Scientist: The target is a DUF4440 domain-containing protein from Bacillaceae, and the site spans helix, strand and loop residues. Its sequence is: MRLIEEILKEYYQSWNDGFKTKDDSKIRSFMSSSFTGYWAFSDIEKPEVYDYHYDIINVLNQYDGNTIKEFNVISKIERKEGKNFLIIGTETSKITGAIHSAKCMYVWRLENDKWKLVREYIEMEN

The starting binder is an antibody Fv: VH: QITLKESGPTLVKPTQTLTLTCTFSGFPAPPFMPMDSWIRQPPGKALEWLALIRYRGSKRNNPSLKSRLTVTKDTSKNQVVLTMTNMDPVDTATYYCARALFSNVFDYWGQGTLVTVSS VL: DIQMTQSPSSLSTSVGDRVTITCRASQGIDKGVAWYQQKPGKAPKLLIYESSTLYSGVASRFSGSGSGTDFTFTISSLQPEDVATYFCQQVLTDPATFGQGTKLEIK

Structure prediction before any mutation:
Amino acid sequence: MRLIEEILKEYYQSWNDGFKTKDDSKIRSFMSSSFTGYWAFSDIEKPEVYDYHYDIINVLNQYDGNTIKEFNVISKIERKEGKNFLIIGTETSKITGAIHSAKCMYVWRLENDKWKLVREYIEMEN
Amino acid sequence: QITLKESGPTLVKPTQTLTLTCTFSGFPAPPFMPMDSWIRQPPGKALEWLALIRYRGSKRNNPSLKSRLTVTKDTSKNQVVLTMTNMDPVDTATYYCARALFSNVFDYWGQGTLVTVSS
Amino acid sequence: DIQMTQSPSSLSTSVGDRVTITCRASQGIDKGVAWYQQKPGKAPKLLIYESSTLYSGVASRFSGSGSGTDFTFTISSLQPEDVATYFCQQVLTDPATFGQGTKLEIK
Repeated sequence: MRLIEEILKEYYQSWNDGFKTKDDSKIRSFMSSSFTGYWAFSDIEKPEVYDYHYDIINVLNQYDGNTIKEFNVISKIERKEGKNFLIIGTETSKITGAIHSAKCMYVWRLENDKWKLVREYIEMEN
Repeated sequence: QITLKESGPTLVKPTQTLTLTCTFSGFPAPPFMPMDSWIRQPPGKALEWLALIRYRGSKRNNPSLKSRLTVTKDTSKNQVVLTMTNMDPVDTATYYCARALFSNVFDYWGQGTLVTVSS
Repeated sequence: DIQMTQSPSSLSTSVGDRVTITCRASQGIDKGVAWYQQKPGKAPKLLIYESSTLYSGVASRFSGSGSGTDFTFTISSLQPEDVATYFCQQVLTDPATFGQGTKLEIK
């Protein structure tokens, strides 16, 4: 059984590769069909909500191909006898020469012996 | 496909107020939260940055133009609006809107609109 | 405000030649420079940011270098489609400021 840290690393690599290739297939392979995402800033009243069907290719096209995102875990909470993880961390991004960060919460769950991203909350800092 | 398009009058008389609208499209969910700038170019001259509005709504105007400029953003309409008061013939230029995601690097530009100020 | 001074103001050269354009900042800006191409009647197109990083989809014949106050933009082998005005921009501080441009023509 693979460690969740290895899955997180591969997930972020799939995004970093996607910024170059504009291909969403590896990214989608990590996502649960029950996926729900939330995007916000710290001062926004209502986060934007999206689901499994969101247009990842269009998201990839927003960013220059040299974009790099990294994730540093702050807290990892094991649930459901190791079959579910609630992860909080900081995403650091370099986008067109500027460094930005977001606080992220992820829910990963084992589905048919594969780790799937079920939920994300991404809150941009500043 | 991310696009920006400027709209507004192409002829303005001296002392009138110019209002230009930038409409942007092709941005996905999760939501588009760019820094948007207005930049102008007088015929045959250098580009001049006018104003920006950040994704959190904060604004910055070029200090050389002081209070002549107002920029507002309507995220529900995907629009950024520039208002420039007391137009003068020296303000004749092509006006661009441009997108920067998180830096002052402008990776997407509208095609520009020429605004002529004359009587 | 940080002023960007470009040299030369115009340049006429042949297809296949190496082209060099320089830009000097009025104060240190680290690597905070972008370079743009602008063809007549068209909007600028981003070529290079962070002094030397090629923007996605830009041809490899374009390059940049420099840090501090002195920056260089290079076309390794000029192509007919490269006829345009090129200008630098400092990205470190507000207001964003642009060089006056270099008009590039083919003999």

Colleague: All structures and binding outcomes here come from computation rather than experiment. Numbering is sequential along each chain. HC and LC mark the binder's heavy and light chains, and unprefixed residues are the target's. Initially, CDR-H1 lies against Trp39, Tyr50 and Gln62, CDR-H2 against Phe41, CDR-H3 against Ile95 and His100, and CDR-L2 against Asp64 and Asn66.

Scientist: Gain, loss or no change from HC Ala29Val + HC Pro30His + LC Tyr49His?

Colleague: A large predicted loss. HC Ala29 has no stable contact, but HC Pro30 rests on Trp39 and Tyr50, and the framework residue LC Tyr49 hydrogen-bonds to Asp64 and Asn66. A shorter histidine may miss those bonds, though this candidate cannot be placed reliably.

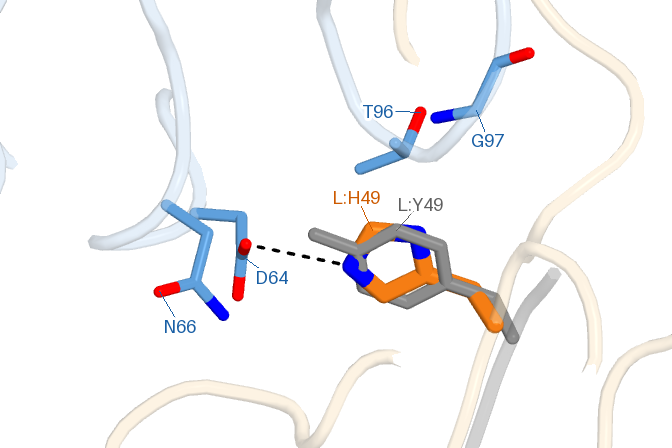
LC Tyr49His near Asp64 and Asn66, with the old side chain gray, the new one orange and target residues blue. Only one of the repeated predictions is pictured each time, with dashes for its possible hydrogen bonds; the text counts only contacts that most of the models share.

Scientist: I'm thinking about HC Pro31Ile + LC Leu54Tyr. Worth it?

Colleague: Probably not; binding is predicted to fall. HC Ile31 trades packing against Trp39 for a backbone bond to it and reaches Tyr50, Tyr54 and Val59. LC Tyr54 keeps the backbone bond to Asn66. The cost may lie elsewhere, as HC Phe102 loses its backbone bond to His100.

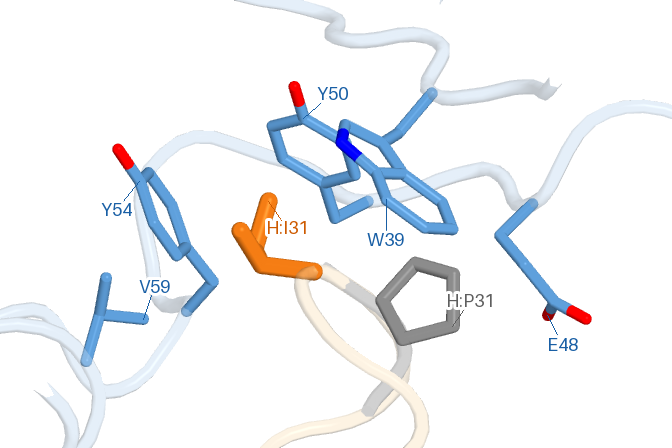
HC Pro31Ile near Trp39, Tyr50, Tyr54 and Val59.

Scientist: Give a verdict on HC Phe102Thr + HC Tyr108Leu: tighter, looser or the same?

Colleague: Looser, as modelled. In CDR-H3, a ring against Ile95, His100 and Met124 gives way to a small threonine touching Thr96 and Ala98. HC Leu108 drops tyrosine's hydrogen bond to the Asn61 backbone, and the binder shifts. Either missing ring could be responsible.

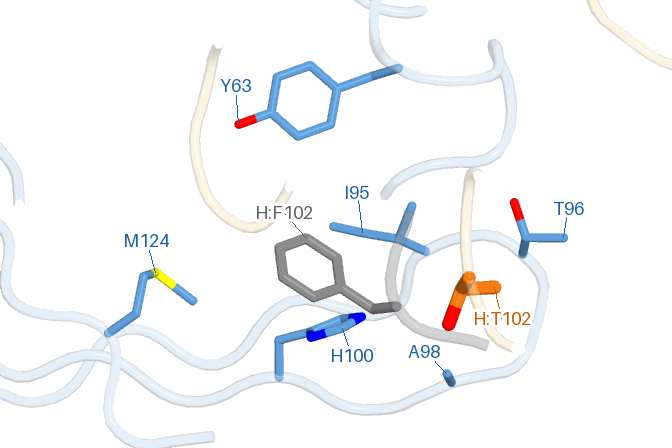
HC Phe102Thr near Ile95, His100 and Met124.

Scientist: Does HC Ser103Arg + LC Ser56Gly weaken or strengthen binding?

Colleague: It greatly weakens predicted binding, leaving no dependable pose. HC Ser103 hydrogen-bonds to Thr96, where arginine may be too bulky. LC Ser56 binds Asp64 through its backbone, which glycine might loosen.

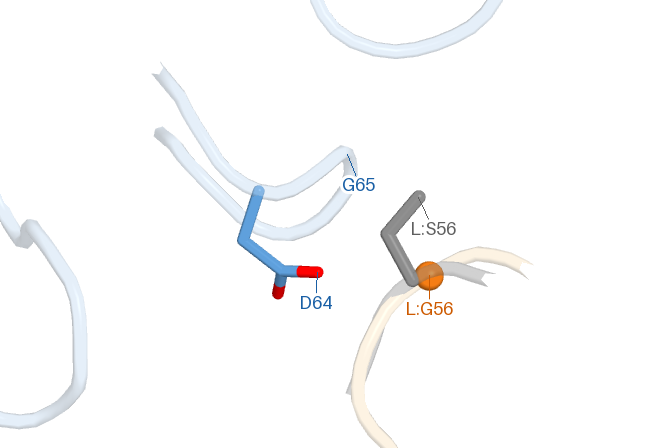
LC Ser56Gly near Asp64 and Gly65.

Scientist: Does HC Phe27Asn + HC Pro30Gly sacrifice binding strength?

Colleague: Yes, a great deal in the prediction, and the binder's placement becomes uncertain. HC Phe27 only grazes Asn58 and Gln62, while HC Pro30 meets Trp39 and Tyr50. Removing both an aromatic ring and a rigid proline may unsettle CDR-H1.

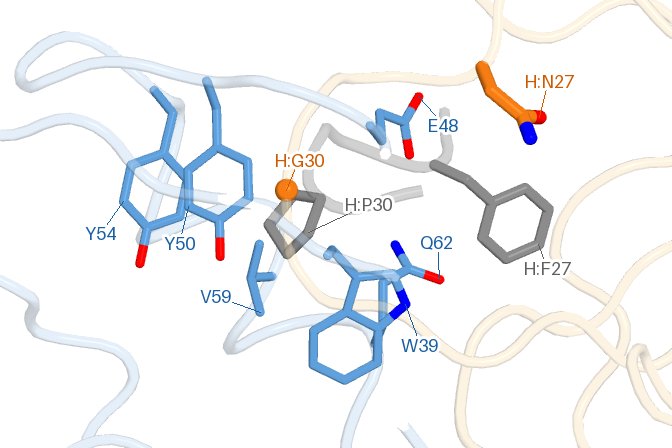
HC Phe27Asn + HC Pro30Gly near Trp39, Tyr50 and Gln62.

Scientist: Where does HC Gly26Gln + LC Ser56His stand against the incumbent, still our starting design?

Colleague: Behind it in predicted binding. HC Gln26 bonds to Asn58 by side chain instead of backbone, and LC His56 keeps the Asp64 bond while adding Gly65 contact. However, HC Pro28 and HC Arg99 let go of Gln62, which may outweigh that addition.

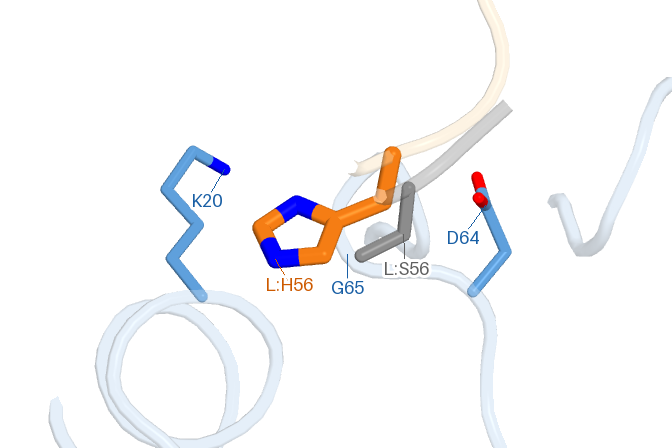
LC Ser56His near Lys20, Asp64 and Gly65.

Scientist: Gain, loss or no change from HC Ser103Thr + HC Tyr108Asn + LC Tyr49His?

Colleague: A large computed loss. The original side chains hydrogen-bond to Thr96, the Asn61 backbone, and Asp64 and Asn66, respectively. The replacements remain polar, so reach and shape may matter, but without a trustworthy pose their contacts are unknown.

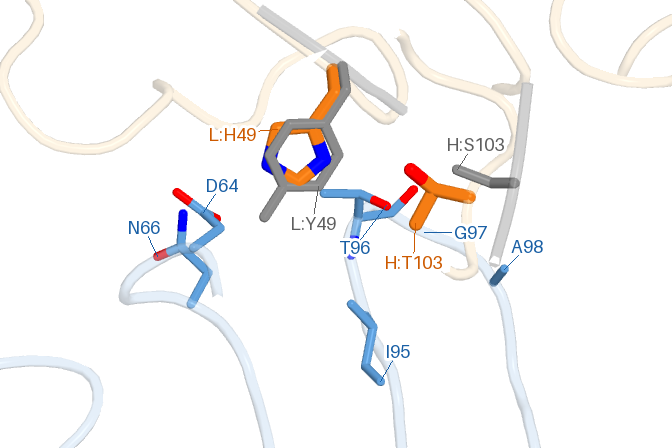
LC Tyr49His + HC Ser103Thr overlaid on the earlier design's pose, near Asp64, Asn66 and Thr96.

Scientist: Is HC Phe102Trp + HC Asp107Met worth making?

Colleague: Probably, yes. A gain is predicted, making this the incumbent. HC Trp102 stays against His100 and Met124, swapping Ile95 for Ala98 and losing the backbone bond. HC Asp107 merely brushes Gln62, whereas methionine lies against Tyr63, Asp64 and Thr96. Adding packing while removing a negative charge near Asp64 plausibly helps, though neither substitution is tested alone.

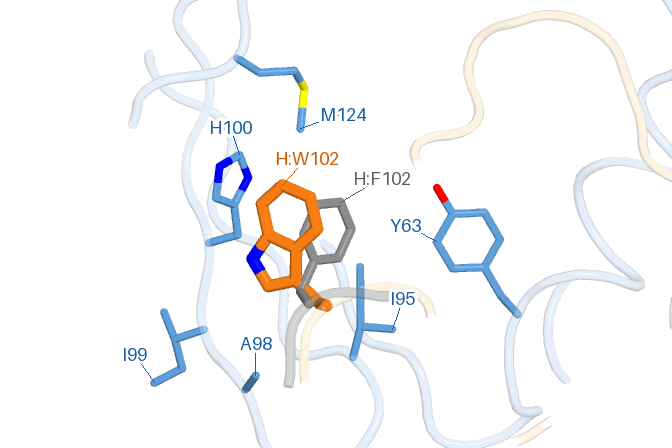
HC Phe102Trp near Ala98, His100 and Met124.

Scientist: Your verdict on HC Arg56Tyr + HC Val105Ile: tighter, looser or the same?

Colleague: Much looser, by prediction. In CDR-H2, tyrosine keeps the Phe41 contact but forfeits arginine's salt bridge to Asp43. HC Ile105 touches Thr96 as valine does, yet its extra bulk may disturb CDR-H3, since HC Met107 leaves Tyr63 and Asp64.

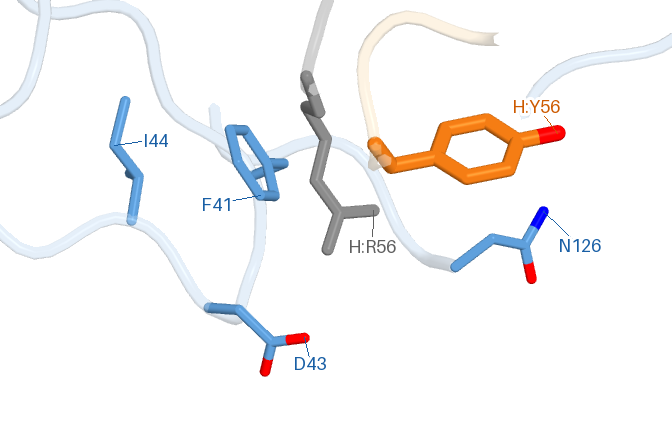
HC Arg56Tyr near Phe41 and Asp43.

Scientist: Does HC Phe32Ser + HC Trp102Tyr weaken or strengthen binding?

Colleague: It strengthens modelled binding, and both substitutions carry forward. In CDR-H1, a scarcely engaged phenylalanine becomes a serine that hydrogen-bonds to Gln62. HC Tyr102 regains Ile95 in place of Ala98, retaining His100 and Met124. The new bond, the smaller ring or both may help.

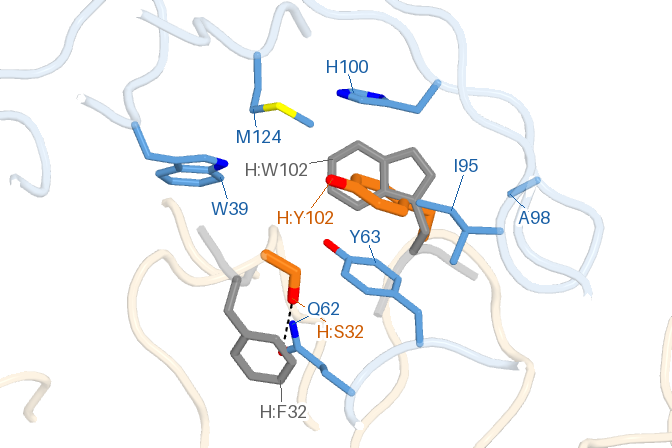
HC Phe32Ser + HC Trp102Tyr near Gln62, Ile95 and His100.

Scientist: Does HC Tyr102Trp + HC Val105Ile + LC Leu54Asp sacrifice strength?

Colleague: Yes, predicted strength falls sharply, and the contacts don't explain it. All three positions keep their partners, and tryptophan even adds Tyr63 packing and a backbone bond to His100. HC Val105Ile again accompanies a large loss, though LC Asp54 might also be repelled by Asp64.

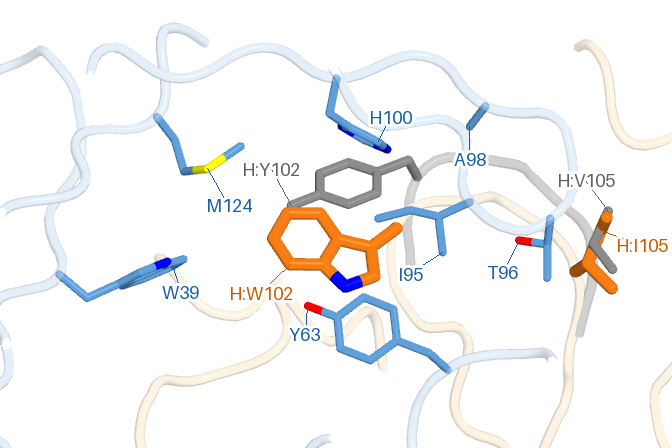
HC Tyr102Trp + HC Val105Ile near Tyr63, Thr96 and His100.

Scientist: Where does HC Pro31Phe + HC Arg56Asn stand against the incumbent?

Colleague: About level in predicted binding, so the incumbent stays. HC Pro31 contacts Trp39 and Glu48, while phenylalanine spreads across Trp39, Tyr50, Tyr54 and Val59, with backbone bonds to Gln62 and Tyr63. That may offset HC Asn56 losing the Asp43 salt bridge and most Phe41 contact.

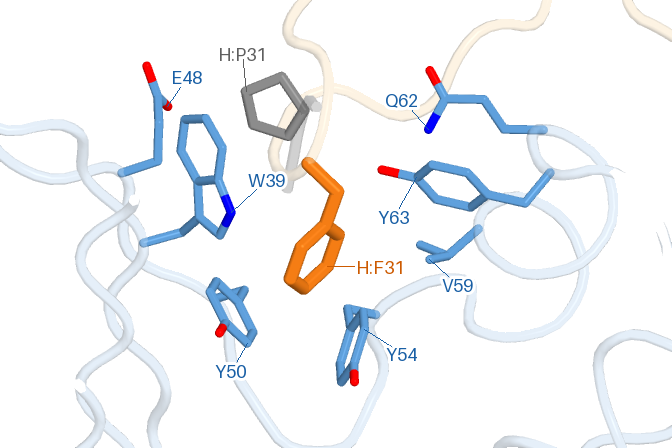
HC Pro31Phe near Trp39, Tyr50, Tyr54 and Val59.

Scientist: Gain, loss or no change from HC Pro28Ser + HC Arg60Tyr + LC Tyr55Lys?

Colleague: A predicted gain, giving a new incumbent. Direct contacts explain little: HC Ser28 gives up packing against Asn58, Val59 and Gln62, LC Lys55 largely releases Asp64, and HC position 60 has no stable contact either way. The benefit may be indirect, as HC Phe27 now meets Gln62 and HC Tyr102 gains Tyr63 packing and a backbone bond to His100.

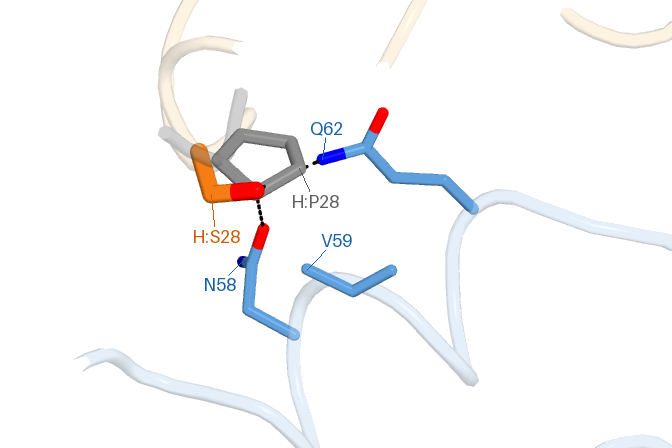
HC Pro28Ser near Asn58, Val59 and Gln62.

Scientist: How about HC Ser32Arg + LC Ser56Asp? Worth it?

Colleague: Probably, yes. Binding is expected to improve, and both are kept. HC Ser32 by now makes only glancing contacts, whereas arginine lies against Trp39 and forms a salt bridge with Glu48, a plausible match for a long, positive side chain. LC Asp56 loses serine's side-chain bonds but keeps the backbone bond to Asp64 and touches Gly65. Their contributions cannot be separated.

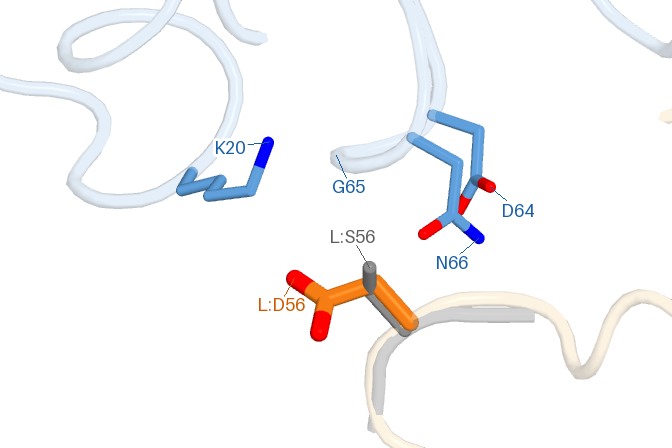
LC Ser56Asp near Lys20, Asp64 and Gly65.

Scientist: And HC Arg32Leu + LC Leu54Tyr: tighter, looser or the same?

Colleague: Looser in the prediction, so neither is kept. HC Leu32 moves to Gln62 and Tyr63, abandoning Trp39 and the Glu48 salt bridge, while HC Ala29 loses hold of Asn58. LC Tyr54 preserves the Asn66 backbone bond, but it appears in an earlier loss and may share the blame.

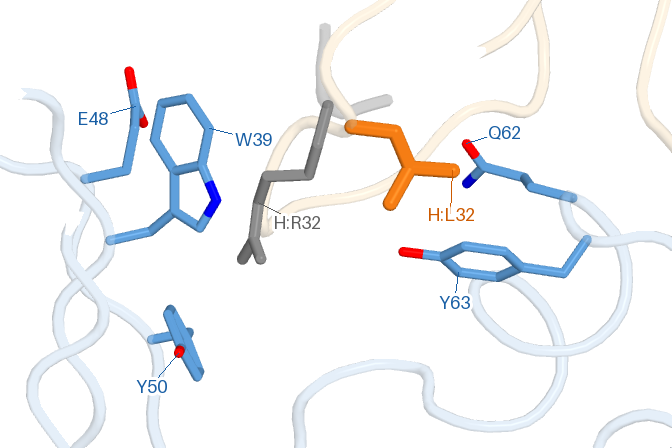
HC Arg32Leu near Trp39, Glu48, Gln62 and Tyr63.

Scientist: Which candidate is best overall?

Colleague: The one carrying HC Pro28Ser + HC Phe32Arg + HC Arg60Tyr + HC Phe102Tyr + HC Asp107Met + LC Tyr55Lys + LC Ser56Asp. Its interface is confidently modelled, and its predicted binding is far better than the starting design's. Its sequence is: VH: QITLKESGPTLVKPTQTLTLTCTFSGFSAPPRMPMDSWIRQPPGKALEWLALIRYRGSKYNNPSLKSRLTVTKDTSKNQVVLTMTNMDPVDTATYYCARALYSNVFMYWGQGTLVTVSS VL: DIQMTQSPSSLSTSVGDRVTITCRASQGIDKGVAWYQQKPGKAPKLLIYESSTLKDGVASRFSGSGSGTDFTFTISSLQPEDVATYFCQQVLTDPATFGQGTKLEIK

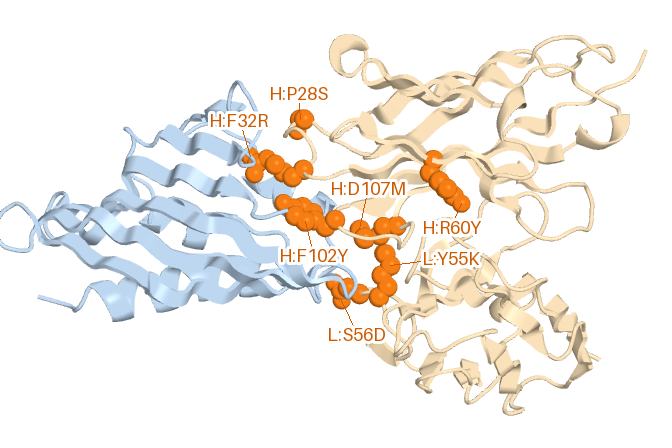
The final complex, with the target pale blue, the binder pale orange and side chains that differ from the start as orange spheres.

Scientist: So what does this target want from a binder?

Colleague: The predictions favor an aromatic ring at HC 102 against Ile95, His100 and Met124, and methionine at HC 107 beside Tyr63 and Asp64. They favor arginines at HC 32 and HC 56, each meeting an aromatic and an acidic residue. Hydroxyl groups supply hydrogen bonds: HC Ser28 to Asp55 and Asn58, HC Ser103 to Thr96, HC Tyr108 to the Asn61 and Gln62 backbone, and LC Tyr49 to Asp64 and Asn66.

They argue against replacing HC Pro30, HC Tyr108, LC Tyr49 or LC Leu54, and against enlarging HC Ser103 or HC Val105. Because every candidate combines substitutions, each of these preferences remains an inference.